# Fitting a helical minibinder to a TonB domain

A protein surface that mixes exposed aromatic rings with charged side chains poses an awkward problem: a binder has to cover the greasy parts without cutting unpaired charges off from water. The target here, a TonB C-terminal domain-containing protein from the Chryseobacterium group, presented such a surface of strands and loops.

The target sequence: MNKFLYIIFLLPTFLFPQSSKWDYIGNINFDETTDRKDFILCNENQIYQYFNDSKGFQYEGEKIAIEDEFQKKYNSGNVKKENAWIRIRFIVNCMGRSDRFRILTANYDYEPIEIDKNITSQLLEITKNLKGWIPKQERGGKIDYYQYLIFKIKDGKINEILP

The 84-residue starting minibinder: MSEEEKKELIQFLKGMYDGYLDVLEEYLISFKMDIKALKKKGEDSDELRALAKEYARFLRKHFPEFKEDVRKEIEELIEELEAA

The predicted pose of the binder on its target:
């Protein structure tokens, strides 16, 4: 039991190393055209990847609270019936606030595409207004960390939200 | 431990294994989207391609091995529970 549990909790750490070799893929630098100037990080040089925490999803009410927000606020009635993967990736700072949102949209073959902006703008707006993010703790303090939501869009509707 | 308790623990262990595989698939989706986007933007330098290939090779090599190893460990635990 304990050996098996350790393997399960450690595997995300192996897949996404915390350090320099992969930083450029995961880094979200400040962009004054889209980001809030009053969004402060505790350590600009050390923003942790999502996978360094064995406790999983750090949101008040967990995944079901997030799913409820999108169920309430996303309106598929006035969007094109498109199929896509949409990833919104951002930073949760050491105070539990979120900013630096970046959106990436792809087809089911993972090729970048553009789709109806009424889909992507709604998802982005709802994500920006999520207020339940919990600060993570690591070795002697609260940290800044990367977070993402991945939406599987089928016929303009949210089919699934990941992780 | 009763037979009903053994069955519940076995189903719990199987559920944890399936949940772990789903997490690995999510990471692979995000990784594929990043690589395709970087290639489209022309930010696909030789160094970036080499790093991306190493990461993809790591995931493909170890994802099946972790999947099989974890399955075997669960089966061994089930066998131990059934023998007791």
């Amino acid at each position: 039991m304990n050996k098996f549990l350790y393997i399960i909790f450690l595997l995300p750490t192996f897949l996404f190393p915390q350090s320099s070799k992969w930083d450029y893929i995961g880094n979200i630098n400040f962009d004054e055209t889209t980001d809030r100037k009053d969004f402060i990080l505790c350590n600009e040089n050390q923003i942790y990847q999502y996978f360094n925490d064995s406790k999983g999803f750090q949101y008040e009410g967990e995944k079901i609270a997030i799913e409820d927000e999108f169920q309430k606020k996303y309106n598929s009635g006035n969007v094109k019936k498109e199929n896509a993967w949409i990833r919104i990736r951002f930073i949760v700072n050491c105070m539990g606030r979120s900013d630096r949102f970046r959106i990436l949209t792809a087809n089911y073959d993972y090729e970048p595409i553009e789709i109806d902006k009424n889909i992507t703008s709604q998802l982005l707006e709802i994500t920006k207004n999520l207020k339940g993010w919990i600060p993570k703790q690591e070795r002697g303090g609260k940290i800044d960390y990367y977070q993402y939501l991945i939406f599987k869009i089928k016929d303009g509707k949210i089919n699934e939200i990941l992780p | 431990m009763s037979e009903e308790e053994k069955k519940e623990l076995i189903q719990f262990l199987k559920g944890m294994y399936d949940g772990y595989l789903d997490v690995l698939e999510e990471y692979l989706i995000s990784f594929k989207m990043d690589i395709k986007a970087l290639k489209k933007k022309g930010e696909d330098s030789d160094e970036l391609r080499a790093l991306a290939k190493e990461y993809a090779r790591f995931l493909r090599k170890h994802f099946p091995e972790f999947k099989e190893d974890v399955r075997k460990e669960i089966e061994e635990l089930i066998e131990e529970l059934e023998a007791a």

All structures and outcomes below were computed, and none was measured experimentally. Every swap was made in the binder, and residues of the target are labelled as such.

## The strand surface and the binder's helices

Round 1 made the swaps Glu26Val in helix 2 and Leu51Ile in helix 3. Neither old residue had assignable contacts, since the starting design could not be placed reliably. The pair shifted predicted binding favorably and was kept. Val26 settled against target Tyr148, Ile150, Leu162 and Pro163, and Ile51 against target Trp22 and Ile25. Valine probably suited its hydrophobic patch better than a carboxylate, though either swap could have contributed.

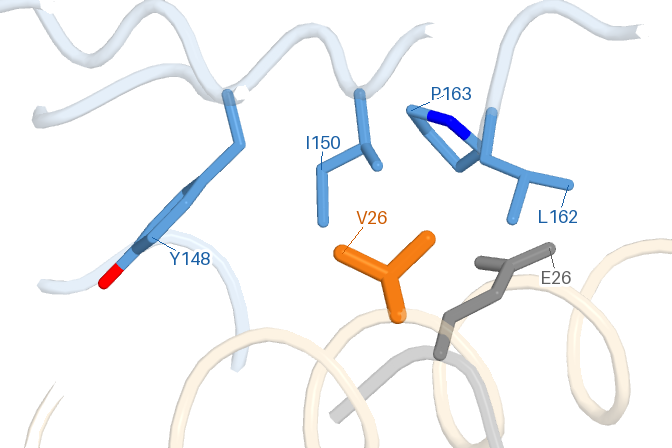
Glu26Val beside target Tyr148, Ile150, Leu162 and Pro163, with the old side chain gray, the new one orange and target residues blue. Dashes in these pictures mark polar contacts in a single prediction; the text counts only contacts that most of the models share.

Round 2 brought Glu8Asp, Phe12Asn and Met16Glu to helix 1, where none of the three had a lasting target contact. This binder was expected to bind more avidly than the best design so far, and replaced it. Only Glu16 reached the target, grazing its Ser54, so the contacts did not explain the gain.

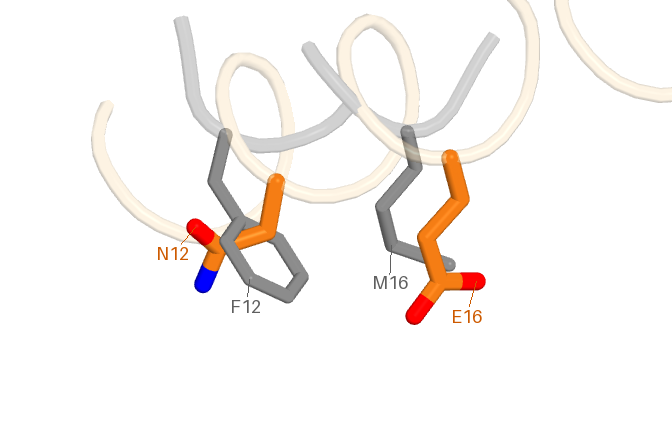
Met16Glu and Phe12Asn, with no target residue near enough to draw.

Round 3 combined Tyr20Lys, Met33Phe and Asp34Val. Loop residue Tyr20 had touched target Ser54. In helix 2, Met33 had nestled among target Trp85, Arg87, Leu104, Ala106 and Tyr110, while Asp34 had met target Tyr24 and Ile25 and formed a salt bridge with target Arg87. Of the two designs, the better predicted binder was by far the best design so far. The variant had no dependable placement, plausibly because a rigid ring fitted poorly where methionine could bend, and valine could not pair with arginine.

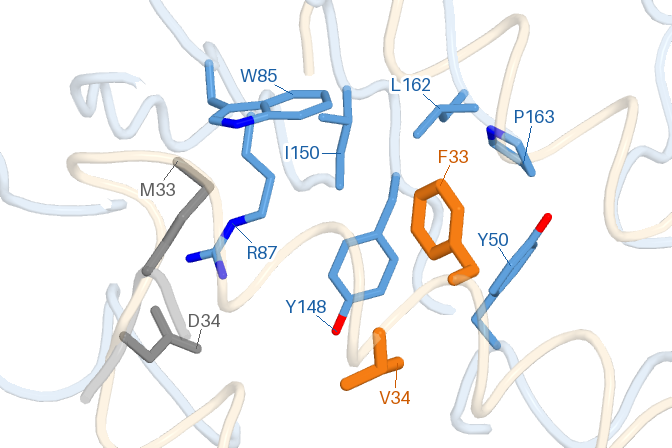
Met33Phe and Asp34Val laid onto the earlier pose, near target Trp85, Arg87 and Tyr148.

## Around target Tyr50 and Phe51

Round 4 tried Val23Phe and Val26Thr in helix 2. Val23 had rested on target Tyr50, and Val26 on its hydrophobic patch. The swaps shifted modelled binding unfavorably. The binder moved, Phe23 met target Phe51 and Asn52, and Met33 lost target Tyr110. Thr26 kept valine's partners, but may have paid for burying a hydroxyl.

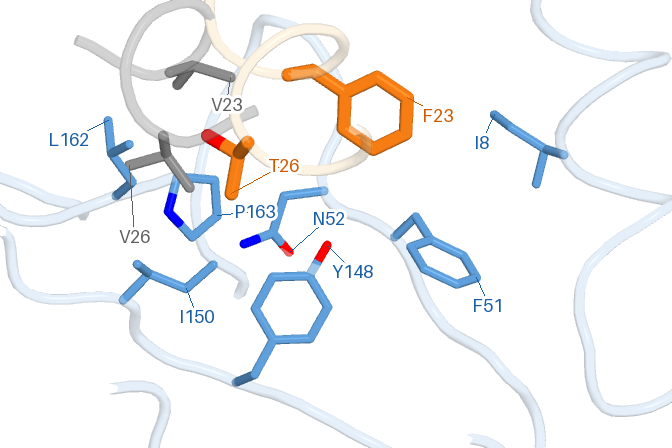
Val26Thr and Val23Phe with target Phe51, Asn52, Tyr148 and Ile150.

Round 5 paired Glu16Asp, at a residue grazing target Ser54, with Phe58Ile, at a helix 3 position lacking a regular partner. The variant was predicted to bind about as avidly as the best design so far, and was not kept. Asp16 formed a salt bridge with target Lys55, and Ile58 reached target Ile25, Gln49 and Phe51. Losses elsewhere, including Ser30's backbone hydrogen bond to target Arg87, may have cancelled these gains.

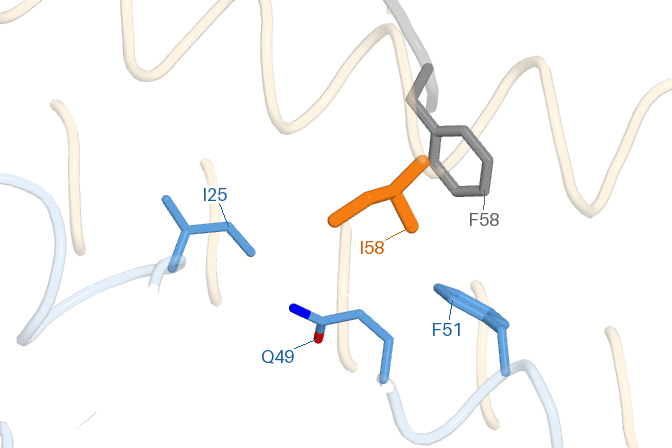
Phe58Ile with target Ile25, Gln49 and Phe51.

Round 6 made Val23Asp, Lys32Arg and Glu47Leu, whose old residues had touched target Tyr50, Tyr110 and, faintly, Trp22, respectively. Between the variant and the best design so far, the prediction favored the latter. Arg32 kept its partner and Leu47 leaned on target Trp22, but the binder shifted and Asp23 only brushed target Pro163. A carboxylate was probably a poor substitute for valine beside aromatic rings.

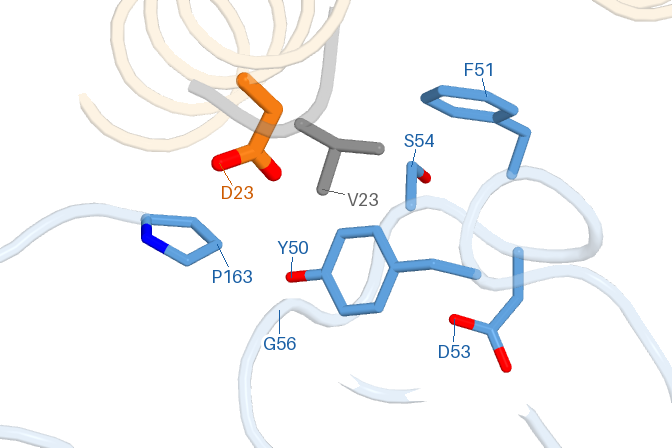
Val23Asp with target Tyr50, Phe51, Asp53 and Pro163.

## The patch at the target's C-terminus

Round 7 introduced Asp22Glu and Phe58Trp. Asp22, in helix 2, had lain against target Pro163, while Phe58 had no consistent contact. Together they moved computed binding in the unfavorable direction. Trp58 found target Phe51, but Glu22 lost its contact and Val26 slipped off target Tyr148. The larger side chains may have nudged helix 2 out of position.

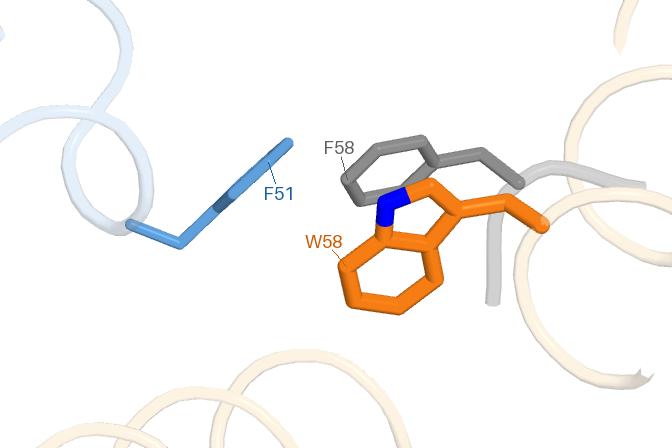
Phe58Trp with target Phe51.

Round 8 applied Val26Glu and Ile51Leu, restoring the starting residues at the hydrophobic patch and beside target Trp22 and Ile25. This binder was expected to bind less avidly than the best design so far. Glu26 retained only target Leu162, and Leu51 only target Ile25. That supported a packing explanation for round 1, again without separating the swaps.

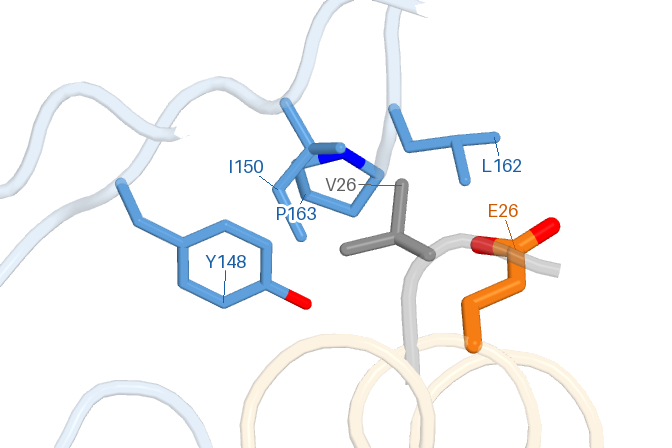
Val26Glu with target Tyr148, Ile150, Leu162 and Pro163.

Round 9 tested Val26Ile at the same patch, with Glu47Ala at a residue skimming target Trp22. The better predicted binder, by a wide margin, was the best design so far. Ala47 had no lasting contact, and in the shifted pose Ile26 held target Leu162 and Pro163 but lost target Tyr148 and Ile150. Even one extra carbon may have been too much here.

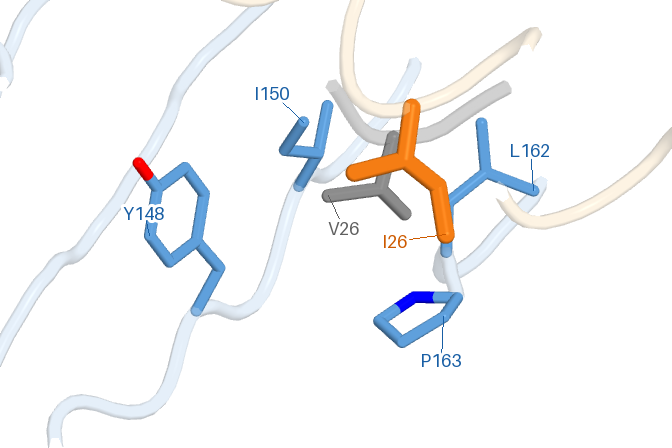
Val26Ile with target Tyr148, Ile150, Leu162 and Pro163.

## The loops bearing target Trp22 and Tyr110

Round 10 combined Lys32Gln, Leu38Ile and Leu48Phe. Lys32 had touched target Tyr110, Leu38 nothing consistently, and Leu48, in helix 3, target Trp22 and Ile25. The trio shifted predicted binding unfavorably. Gln32 and Phe48 kept those partners and Ile38 gained target Trp22 and Tyr24, while Tyr27 left target Tyr148. The contacts offered no clear explanation.

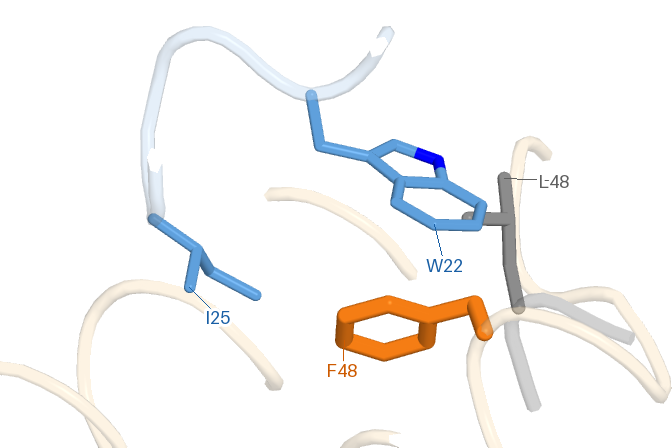
Leu48Phe with target Trp22 and Ile25, the old binder laid onto the new pose.

Round 11 placed Asp22Ile, Lys36Tyr and Leu38His along helix 2. Asp22 had met target Pro163, Lys36 target Tyr110 and Glu111, and Leu38 no regular partner. The variant was modelled to bind less avidly than the best design so far. Those contacts were unchanged, but the binder moved, separating Val23 from target Tyr50 and Met33 from target Tyr110. The cost may have lain in these indirect losses.

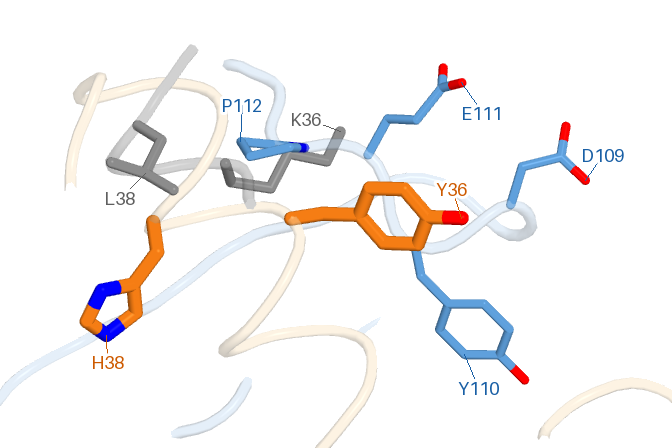
Lys36Tyr and Leu38His with target Asp109 through Pro112, the old binder laid onto the new pose.

## Helix 2 and its flanking loops

Round 12 made Tyr20Asp and Glu25Lys. Tyr20 had touched target Ser54, while Glu25 had lain on target Leu162, near target Glu160. Of the two designs, the variant was by far the better predicted binder, and it became the best design so far. Lys25 kept the leucine contact and formed a salt bridge with target Glu160, while Asp20 had no stable partner. The pose shifted, pairing Asp22 with target Lys63 and bringing Met1 to target Trp22 and Asn12 to target Gln49. Turning repulsion into attraction was the likeliest reason, although Glu25Lys was never tested alone.

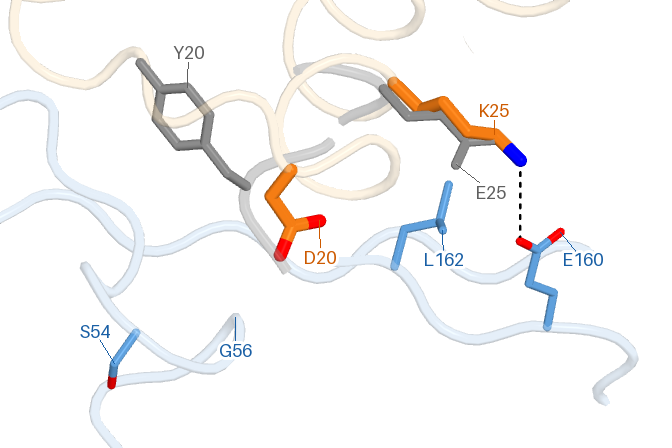
Glu25Lys and Tyr20Asp with target Ser54, Gly56, Glu160 and Leu162.

Round 13 tried Gly19Gln, Phe31Leu and Arg57Ala. Only Phe31 had held a steady partner, target Ile25. In the best design so far, these swaps sharply weakened predicted binding. Leu31 merely skimmed that isoleucine, Gln19 grazed target Asn52 and Ser54, and Asp34 lost its hydrogen bond to the backbone of target Ile25. Losing either the ring's reach or glycine's flexibility in the loop could have unseated the binder.

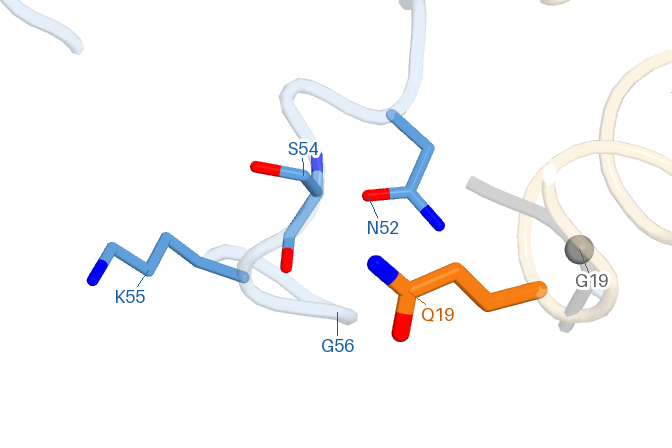
Gly19Gln with target Asn52, Ser54, Lys55 and Gly56.

Round 14 paired Val23Tyr with Lys41Trp. Val23 by now rested on target Phe51, and Lys41 had no persistent contact. This binder was expected to bind far less avidly than the best design so far. Tyr23 touched target Tyr50 and Pro163 and hydrogen-bonded to the backbone of target Gly56 and Phe57, while Trp41 met target Tyr24. Accommodating the rings seemingly displaced the binder, costing Ser30 its packing against target Arg87.

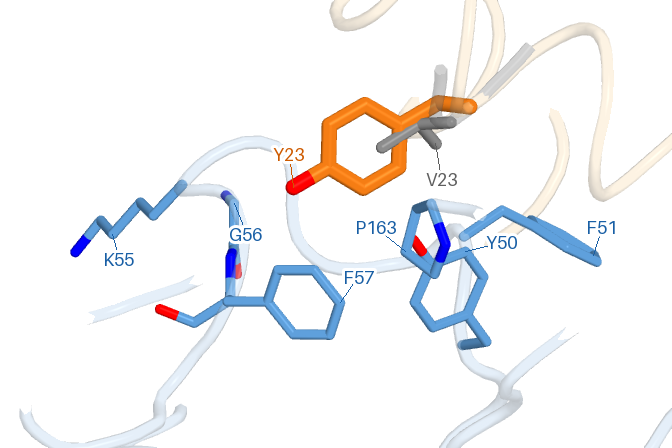
Val23Tyr with target Tyr50, Phe51, Gly56, Phe57 and Pro163.

Round 15 repeated Val23Tyr beside target Phe51, adding Gly42Ile at a loop position without a partner. Of the variant and the best design so far, the latter was the better computed binder. Tyr23 lay against target Tyr50 and Phe51, Ile42 found nothing, and Asp22 lost its salt bridge as the pose moved. Both tyrosine variants suggested limited room at position 23.

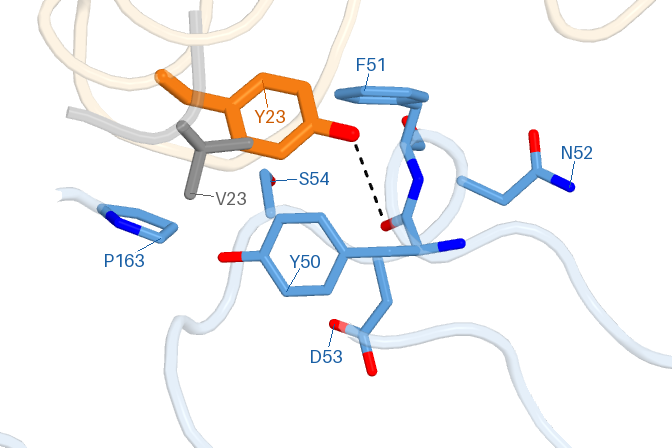
Val23Tyr with target Tyr50, Phe51, Asn52 and Pro163.

Round 16 made Ser30Asp and Lys40Ala. Ser30 had touched target Ile25 and hydrogen-bonded to target Arg87, and Lys40 had bonded to the backbone of target Pro112. The pair shifted predicted binding very unfavorably. Asp30 gained a salt bridge with that arginine and Ala40 still touched the proline, but the hydrogen bonds were gone and Asp22 parted from target Lys63. The new charge pair apparently could not replace the old polar network.

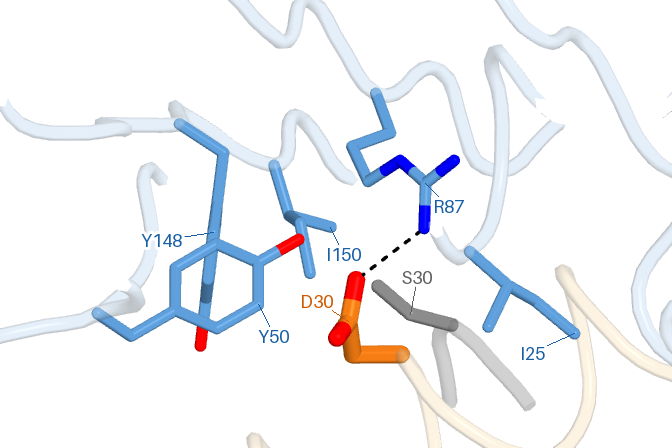
Ser30Asp with target Ile25, Arg87 and Tyr148.

## What this target wants

The best design overall came from round 12 and carried Glu8Asp, Phe12Asn, Met16Glu, Tyr20Asp, Glu25Lys, Glu26Val and Leu51Ile. Its interface was confidently modelled, and it was predicted to bind far better than the start.

Its sequence: MSEEEKKDLIQNLKGEYDGDLDVLKVYLISFKMDIKALKKKGEDSDELRAIAKEYARFLRKHFPEFKEDVRKEIEELIEELEAA

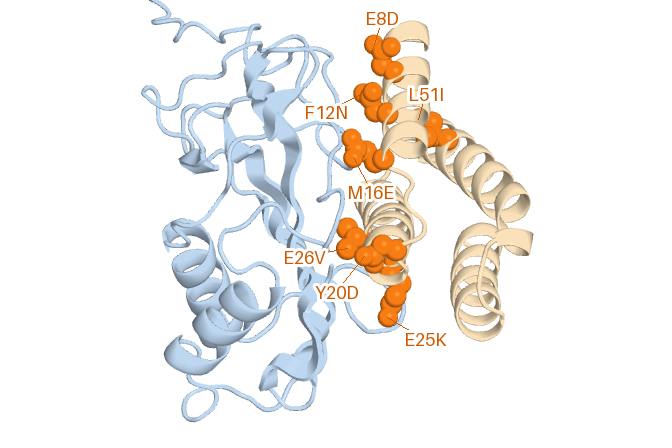
The whole final complex, target pale blue and binder pale orange, with side chains that differ from the start as orange spheres.

The predictions favored an interface carried by helix 2. Its hydrophobic core used small valines at 23, on target Phe51, and at 26, on the patch around target Tyr148 and Ile150. Ile29 and flexible Met33 covered target Trp85, and Phe31 reached target Ile25. Matched polar groups surrounded them: Asp22 with target Lys63, Lys25 with target Glu160, Ser30 and Asp34 with target Arg87, and Lys40 with the backbone of target Pro112.

Because swaps always came in groups, these preferences remained inferences. The predictions disfavored designs with larger or polar residues at 23 and 26, an acid at 25, or new contacts gained by pulling helix 2 away from its existing partners.